Interviewer: The target is a DUF6301 family protein, and the starting design is a 63-residue minibinder.

Target: MKADVDGAARIARIASGFDWEWSDRDIPRFCQAAGWRVLHDDRRFGATLGTNLAVPLAMCNVAYDTRLMGTRGSVGEKIAEMRVYVAGSEGAAATEPLPVAVAREFRTRLVEELGPWSEHVGREQDQCFYWRRSGVVVGLALNKSFVLLKVLNPRYERWVKATAAQGAPRRGGAGKI

Starting design: MSKVKYKRYKKKIGDIIIIVEQLEDEGKKFFKIFAEDKDGNIEFLGIIFATPELIEIVKKYFN

Backbone model:
């Protein structure tokens, strides 16, 4: 398992101070601020960025959310979320569980950087901590075998939350969703 | 595909299309993987390393 805790904190700081428009123009601007590279950008498939983090998978996925654009008058793609790989393993070790000590280290370092989180959802190996800042939401996602730093459009984060709050499946008979 | 650094592969499996984008950064090769449903909606599944063995499998299986 390789983790770049200080790199994650640096990106969280940059994202918190960044003047987000949430348009595709933000991608080259953010890459310049972070020292990252745009590898590919496609309106249907999103963008892929090469990072400078000291992890095996030094990548960032950028997702557009055309659903935020379904309102009248919207013509541009809006960035919904950036997902930054900040810890993981490569090869046969890619399924090794995330050590508790690594998860704690990320939480501690981001609290040092951003203050107390605004919200915590989930448990154990499927949880996320959110910091709501001016114009951006920063997330720390702790998964079974990797860690993501999330940078979310606040409109998208509100939509996701509203959907989840509605979101226990309703039984239409015997089935679960 | 004419570009050496970027390639996209597709394979229909039942009602879904699996899409694999080959990317390269700093000498390492990666696959970015998606699923497209029958309505054209794209879901990002993840990024993995594109080892030489996996590249040959994708080339064979996805044409």
């Amino acid at each position: 398992m390789k983790a770049d805790v200080d790199g994650a904190a640096r990106i969280a700081r940059i994202a918190s101070g960044f003047d987000w428009e949430w348009s595709d123009r933000d991608i080259p601007r953010f890459c310049q601020a972070a020292g990252w590279r745009v590898l590919h950008d496609d309106r249907r498939f999103g963008a892929t960025l090469g990072t400078n983090l000291a992890v095996p998978l030094a990548m960032c996925n950028v997702a557009y959310d055309t659903r935020l654009m379904g309102t009248r008058g919207s013509v541009g793609e809006k960035i919904a979320e950036m997902r930054v790989y900040v810890a993981g393993s490569e090869g046969a070790a890619a399924t090794e569980p995330l050590p508790v000590a690594v998860a704690r280290e990320f939480r501690t370092r981001l609290v040092e950087e951003l203050g107390p989180w605004s919200e915590h959802v989930g448990r154990e190996q499927d949880q996320c901590f959110y910091w709501r800042r001016s114009g951006v939401v920063v997330g720390l996602a702790l998964n079974k075998s990797f860690v993501l730093l999330k940078v979310l459009n606040p409109r998208y984060e509100r939509w996701v939350k509203a959907t989840a709050a509605q979101g226990a499946p309703r039984r239409g008979g015997a089935g679960k969703i | 595909m004419s570009k050496v650094k970027y390639k996209r592969y597709k394979k229909k499996i039942g009602d879904i299309i699996i899409i694999v984008e080959q990317l390269e950064d700093e000498g390492k090769k990666f696959f970015k993987i998606f699923a497209e449903d029958k309505d054209g909606n794209i879901e990002f599944l993840g990024i993995i390393f594109a080892t030489p063995e996996l590249i040959e499998i994708v080339k064979k299986y996805f044409n």

How does the binder sit?

Designer: Four of its strands face a site made of target strands and loops. Binder R8, I19, F34 and I42 gather around target F45, while binder F30, I47 and F49 cover the patch at target P56, L57 and M59. Between them, binder K32 hydrogen-bonds to target T48, N61 and the A47 backbone. Salt bridges link binder R8 to target D42, binder D25 and E26 to target R37, and binder E36 to target R44. Every structure and outcome here is a model's prediction, untested by experiment.

Interviewer: Can you tell me whether a mutant with R8K and K32R improves or worsens binding?

Designer: Neither; it looks neutral in the prediction, so the start remains the running best. In strand 1, binder K8 still touches target F45 but loses the salt bridge to D42. In strand 3, binder R32 keeps the bonds to target T48 and N61, while its backbone partner changes from A47 to F45.

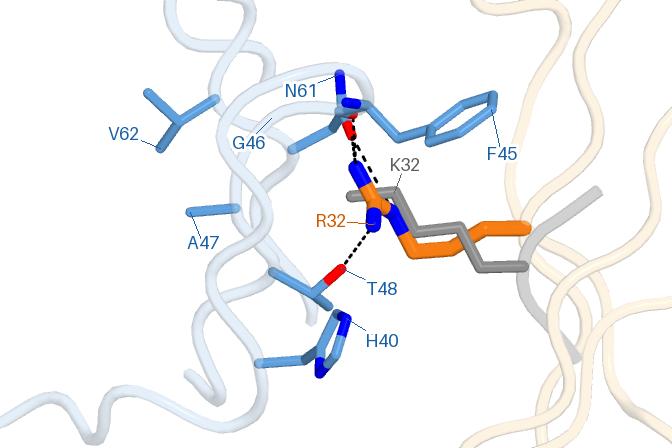
K32R near target F45, A47, T48 and N61, with the old side chain gray, the new one orange and target residues blue. The close-ups each come from a single predicted structure, whose polar contacts are dashed; the description keeps to bonds found in a majority of the models.

Interviewer: Do R8N and F30W reduce the binder's affinity?

Designer: No, predicted affinity seems steady, and neither is kept. Binder N8 gives up the bridge to target D42, which again looks dispensable. In strand 3, binder W30 holds target M59 but leaves L57. The binder shifts, and new contacts with target K176 may compensate.

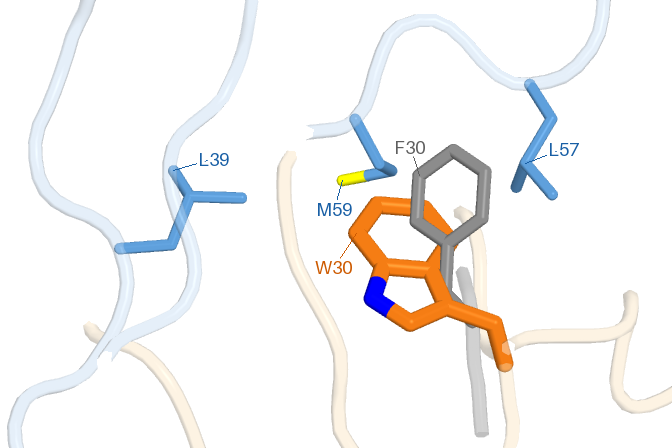
F30W near target L39, L57 and M59.

Interviewer: Please tell me whether K32F with F44V tends to improve or spoil binding.

Designer: It tends to spoil predicted binding badly, and is dropped. No reliable bound arrangement emerges, so the new contacts are unknown. Phenylalanine cannot make binder K32's hydrogen bonds, and valine in strand 4 has less reach than F44, which lay against target N61. Either could be responsible.

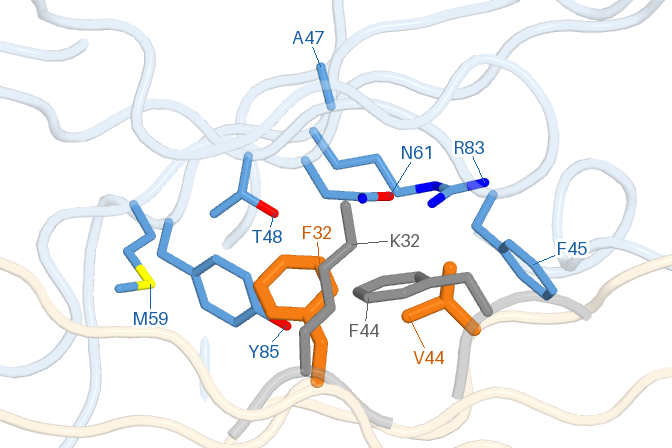
K32F and F44V near target T48, N61 and Y85.

Interviewer: Do E24F and F49Y improve or worsen binding?

Designer: Neither, by the model, so we stay with the start. Binder position 24, in strand 2, only grazes target L39 with either side chain. In strand 4, binder Y49 loses the phenylalanine's close fit against target P56 and L57, at no evident net cost.

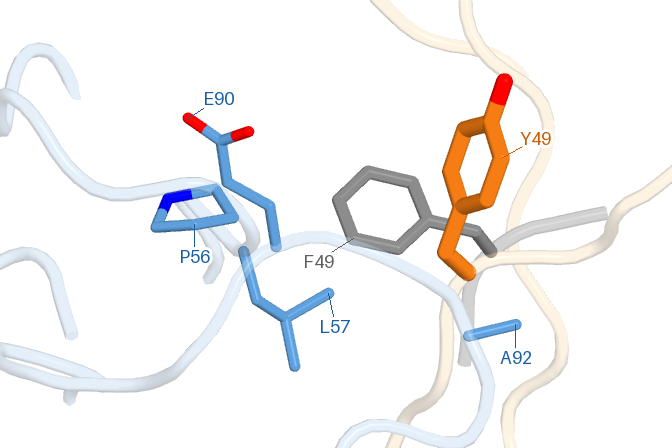
F49Y near target P56, L57 and A92.

Interviewer: Do Y6F and I47M reduce affinity?

Designer: No, computed affinity increases, and this mutant becomes the running best. In strand 1, binder F6 loses the tyrosine's hydrogen bond to target H40 but still rests against it. In strand 4, binder M47 keeps target M59 and Y85, trades L57 for N61, and gains a hydrogen bond from its backbone to Y85. Flexible methionine may fit better than branched isoleucine, though the substitutions aren't separated.

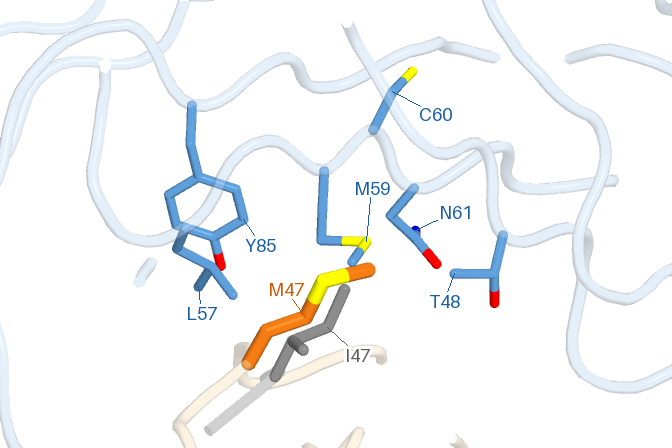
I47M near target M59, N61 and Y85.

Interviewer: Does combining F30W and K32R tend to improve or spoil binding?

Designer: It is predicted to spoil it, and isn't kept. Binder W30 contacts target L57 and M59, where F30 was touching T48 and M59. Binder R32 again swaps the target's A47 backbone for F45, and binder D25 loses target M59. Each substitution appeared in a neutral mutant earlier, so perhaps two enlarged neighbors on one strand are harder to accommodate.

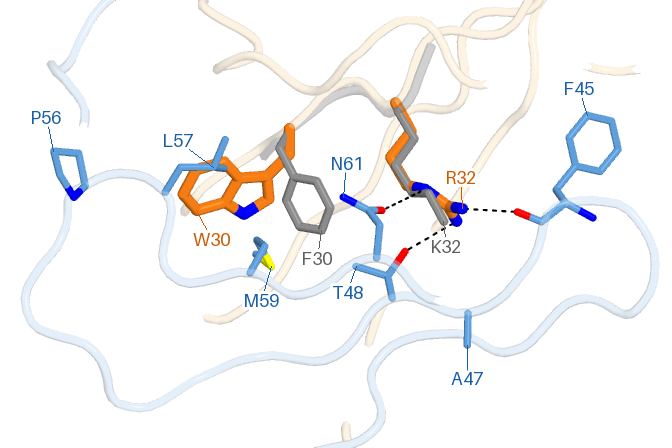
K32R and F30W near target T48, L57, M59 and N61.

Interviewer: Can you tell me whether R8Q, I48M and F49I improve or worsen binding?

Designer: They improve it in the model, and all three join the running best. Binder Q8 drops the bridge to target D42 and hardly meets F45. In strand 4, binder position 48 only brushes target L57 before and after, while I49 keeps target P56 and exchanges L57 for E90. A smaller hydrophobic side chain may suit those loops, but the contacts don't clearly explain the gain.

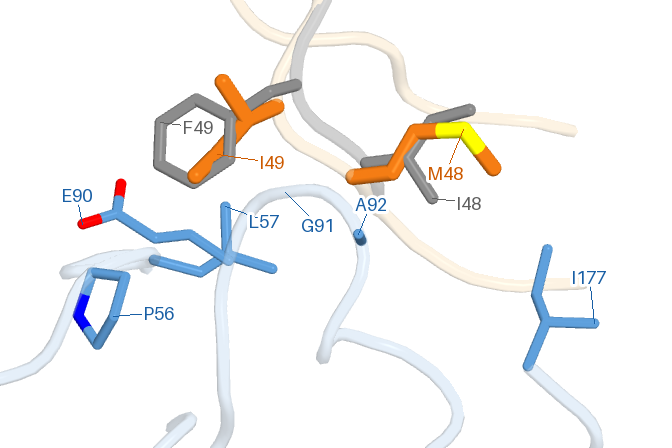
F49I and I48M near target P56, L57 and E90.

Interviewer: Do I19V and E21Q reduce affinity?

Designer: No, predicted affinity rises, making this the running best. Both lie in strand 2. Binder V19 touches target F45 as isoleucine did, and Q21 only skims target H40 and F45. No close contact is gained, but removing a negative charge near target D42 plausibly eases repulsion.

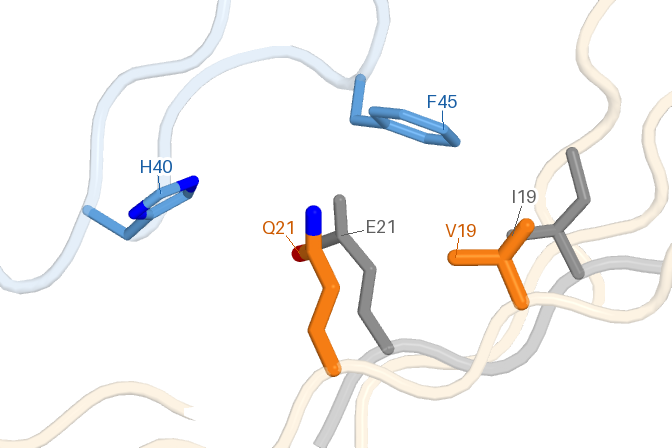
I19V and E21Q near target H40 and F45.

Interviewer: Would you say F30K with E36Q tends to improve or spoil binding?

Designer: It spoils modelled binding severely, so both are discarded. Binder K30 still reaches target L57 and M59, but brings a charge to a greasy patch. Further along strand 3, neutral Q36 loses the salt bridge to target R44. Both changes could be costly.

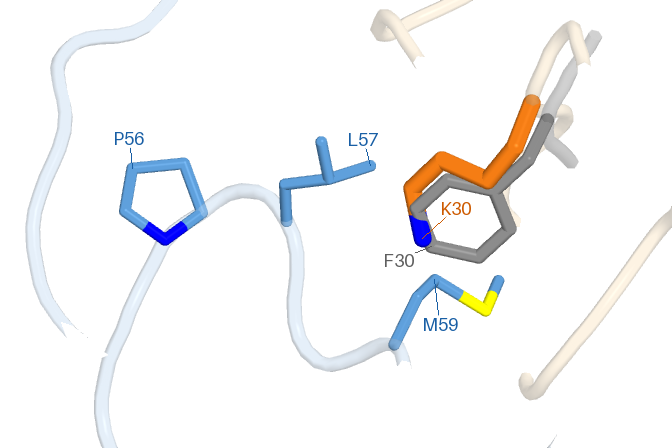
F30K near target P56, L57 and M59.

Interviewer: Do D25Y and M47H improve or worsen binding?

Designer: They worsen predicted binding, and the running best stands. At the end of strand 2, binder Y25 adds contact with target G50 and a hydrogen bond to the T51 backbone. Binder H47 adds hydrogen bonds to target Y85. However, binder positions 25 and 26 both lose their salt bridges to target R37. That loss, or a polar ring beside target M59, may outweigh the additions.

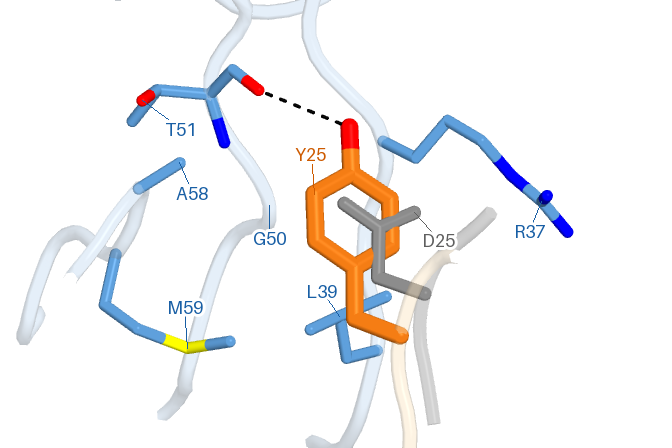
D25Y near target R37, L39, T51 and M59.

Interviewer: Do D25E and K32Y reduce affinity?

Designer: Yes, computed affinity falls sharply, and neither is kept. Binder E25 preserves the bridge to target R37 but loses M59. Binder Y32 bonds to target T48, abandoning N61 and the A47 backbone, and the binder shifts. A rigid ring probably cannot replace lysine's flexible, charged tip, although the longer acid may contribute too.

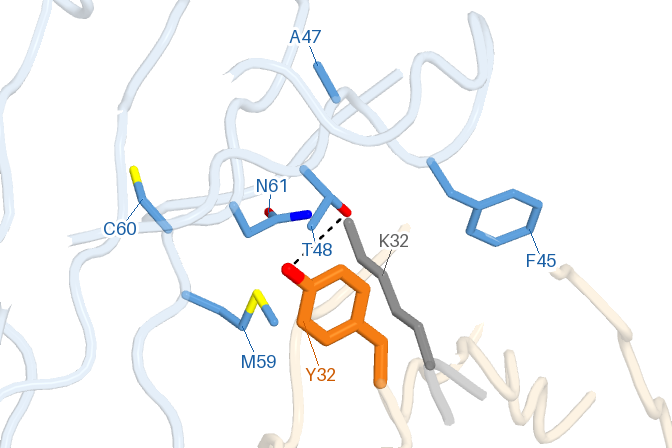
K32Y near target A47, T48 and N61.

Interviewer: Please tell me whether E24I with E26S tends to improve or spoil binding.

Designer: It seems to do neither in the prediction, leaving the running best unchanged. Binder position 24 stays marginal to target L39. In the binder's loop, S26 gives up the salt bridge to target R37, perhaps affordably because binder D25 still pairs with that arginine.

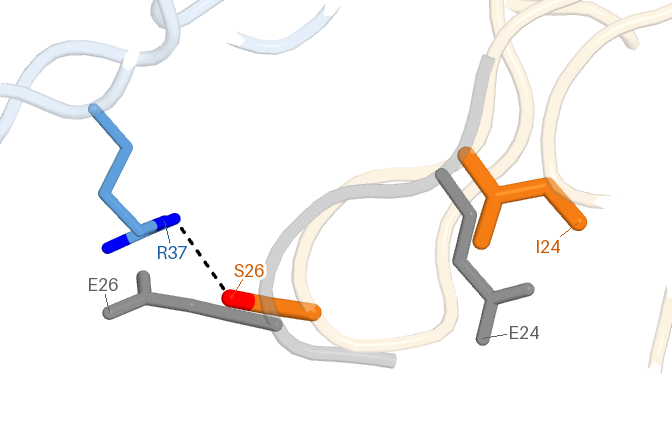
E26S and E24I near target R37.

Interviewer: Do L23Q, F30T and K32R improve or worsen binding?

Designer: They greatly worsen it in the model, and are all dropped. In strand 2, binder Q23 adds a hydrogen bond to target T48, which leucine simply touched. Binder T30 keeps target M59 but loses L57, and R32 again trades the target's A47 backbone for F45. Reduced hydrophobic cover may be the trouble, but no substitution is isolated.

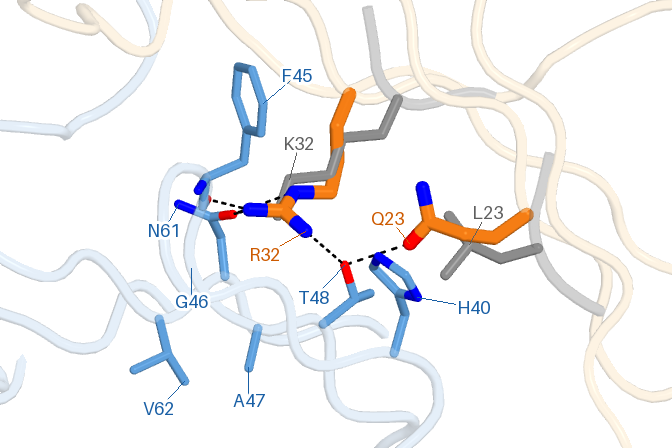
K32R and L23Q near target F45, A47, T48 and N61.

Interviewer: Do K11L and F34V reduce affinity?

Designer: No, affinity is predicted to increase, and this becomes the running best. Binder position 11, in strand 1, has no lasting target contact either way. In strand 3, binder V34 still meets target F45 with less bulk. Binder K32 gains a bond to the target's F45 backbone, and binder F44 and M47 pick up target R83 and T48, respectively. Removing the ring may let the surfaces settle together, though L11 could help indirectly.

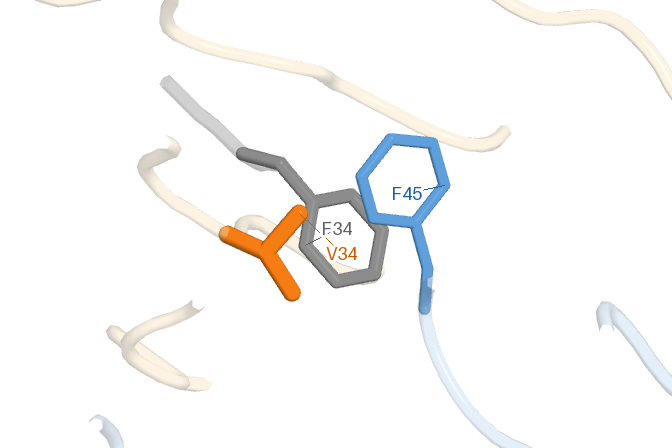
F34V near target F45.

Interviewer: Does L23F with F44W tend to improve or spoil binding?

Designer: Neither, according to the model, so they aren't carried forward. Binder F23 adds target H40 to L39 and T48. Binder W44 extends beyond target N61 and R83 to Y85, L148 and G173, while binder M47 loses target T48. Larger rings seem to fit without bringing a net benefit.

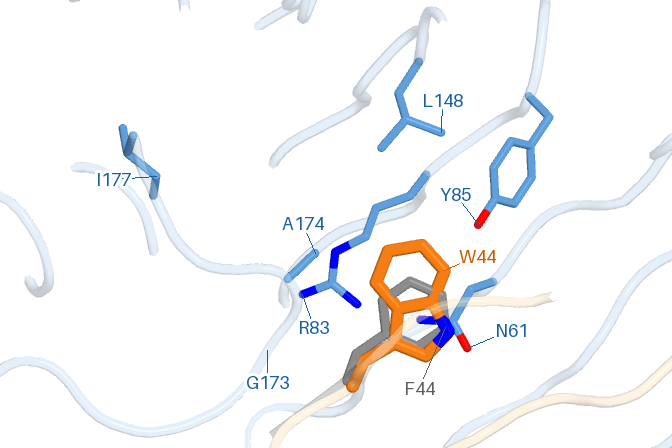
F44W near target N61, R83, Y85, L148 and G173.

Interviewer: Can you tell me whether Q21E, F44L and M48Y improve or worsen binding?

Designer: They worsen computed binding, and are set aside. Binder E21 puts a negative charge close to target D42, supporting the earlier suspicion of repulsion. Binder L44 keeps target N61 but exchanges R83 for I177, while Y48 remains peripheral to target L57. Binder K32 also loses its bond to the target's A47 backbone, so charge may be only part of it.

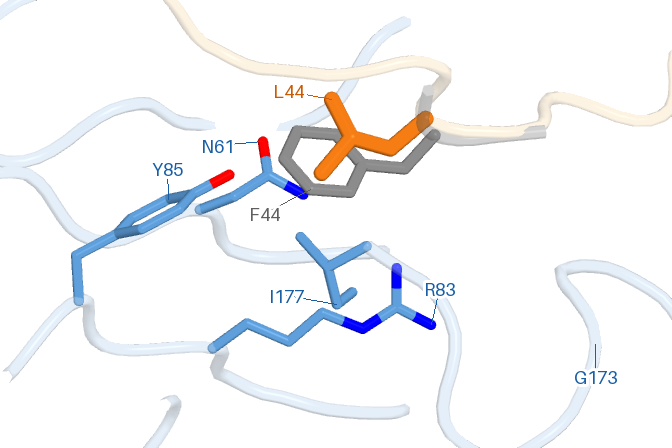
F44L near target N61, R83 and I177.

Interviewer: Do K28E and K32R reduce affinity?

Designer: Yes, predicted affinity drops steeply, and the running best stays. In strand 3, binder E28 loses lysine's hydrogen bond to the target's P56 backbone, which a carboxylate cannot donate. Binder R32 retains target N61 and the F45 backbone but loses its bonds to T48 and A47. Arginine was tolerated in the first mutant, so its cost may depend on its surroundings, or E28 may do much of the harm.

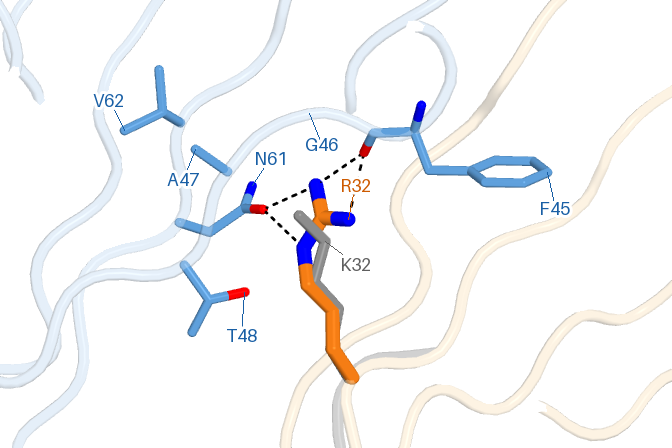
K32R near target F45, G46, A47, T48 and N61.

Interviewer: Which design is best overall?

Designer: The one carrying Y6F, R8Q, K11L, I19V, E21Q, F34V, I47M, I48M and F49I. It is predicted to bind far better than the start, with a confidently modelled interface.

Final design: MSKVKFKQYKLKIGDIIIVVQQLEDEGKKFFKIVAEDKDGNIEFLGMMIATPELIEIVKKYFN

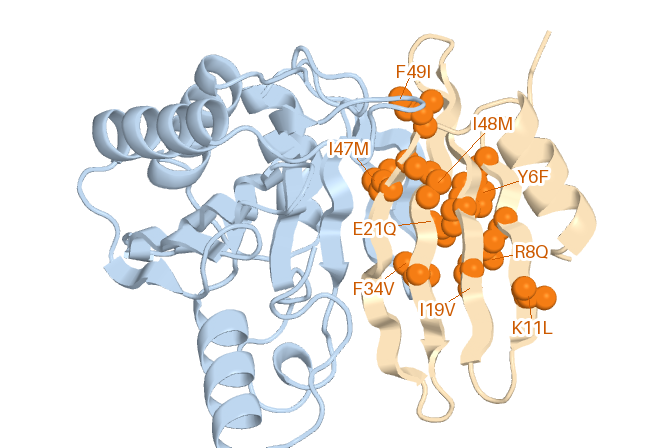
The final complex, with the target pale blue, the binder pale orange and side chains that differ from the start as orange spheres.

Interviewer: What does this target want from a binder?

Designer: The predictions favor lysine at binder position 32, bonding to target T48, N61 and the F45 and A47 backbones. Around it they favor hydrophobic side chains: binder F30 and M47 over target L57 and M59, F6 against target H40, L23 against target L39 and T48, and I49 beside target P56. Binder position 44 suits an aromatic ring near target N61 and R83, while small valines at binder 19 and 34 suffice alongside I42 at target F45.

Among charges, they favor keeping binder D25 for target R37, E36 for target R44, and K28 for the target's P56 backbone. The salt bridges from binder positions 8 and 26 look expendable. They disfavor an acid at binder 21, a polar or charged residue at 30, and an aromatic at 32, where arginine is also risky. Since substitutions always came in combination, these preferences are inferences, and extra contact alone does not reliably improve predicted binding.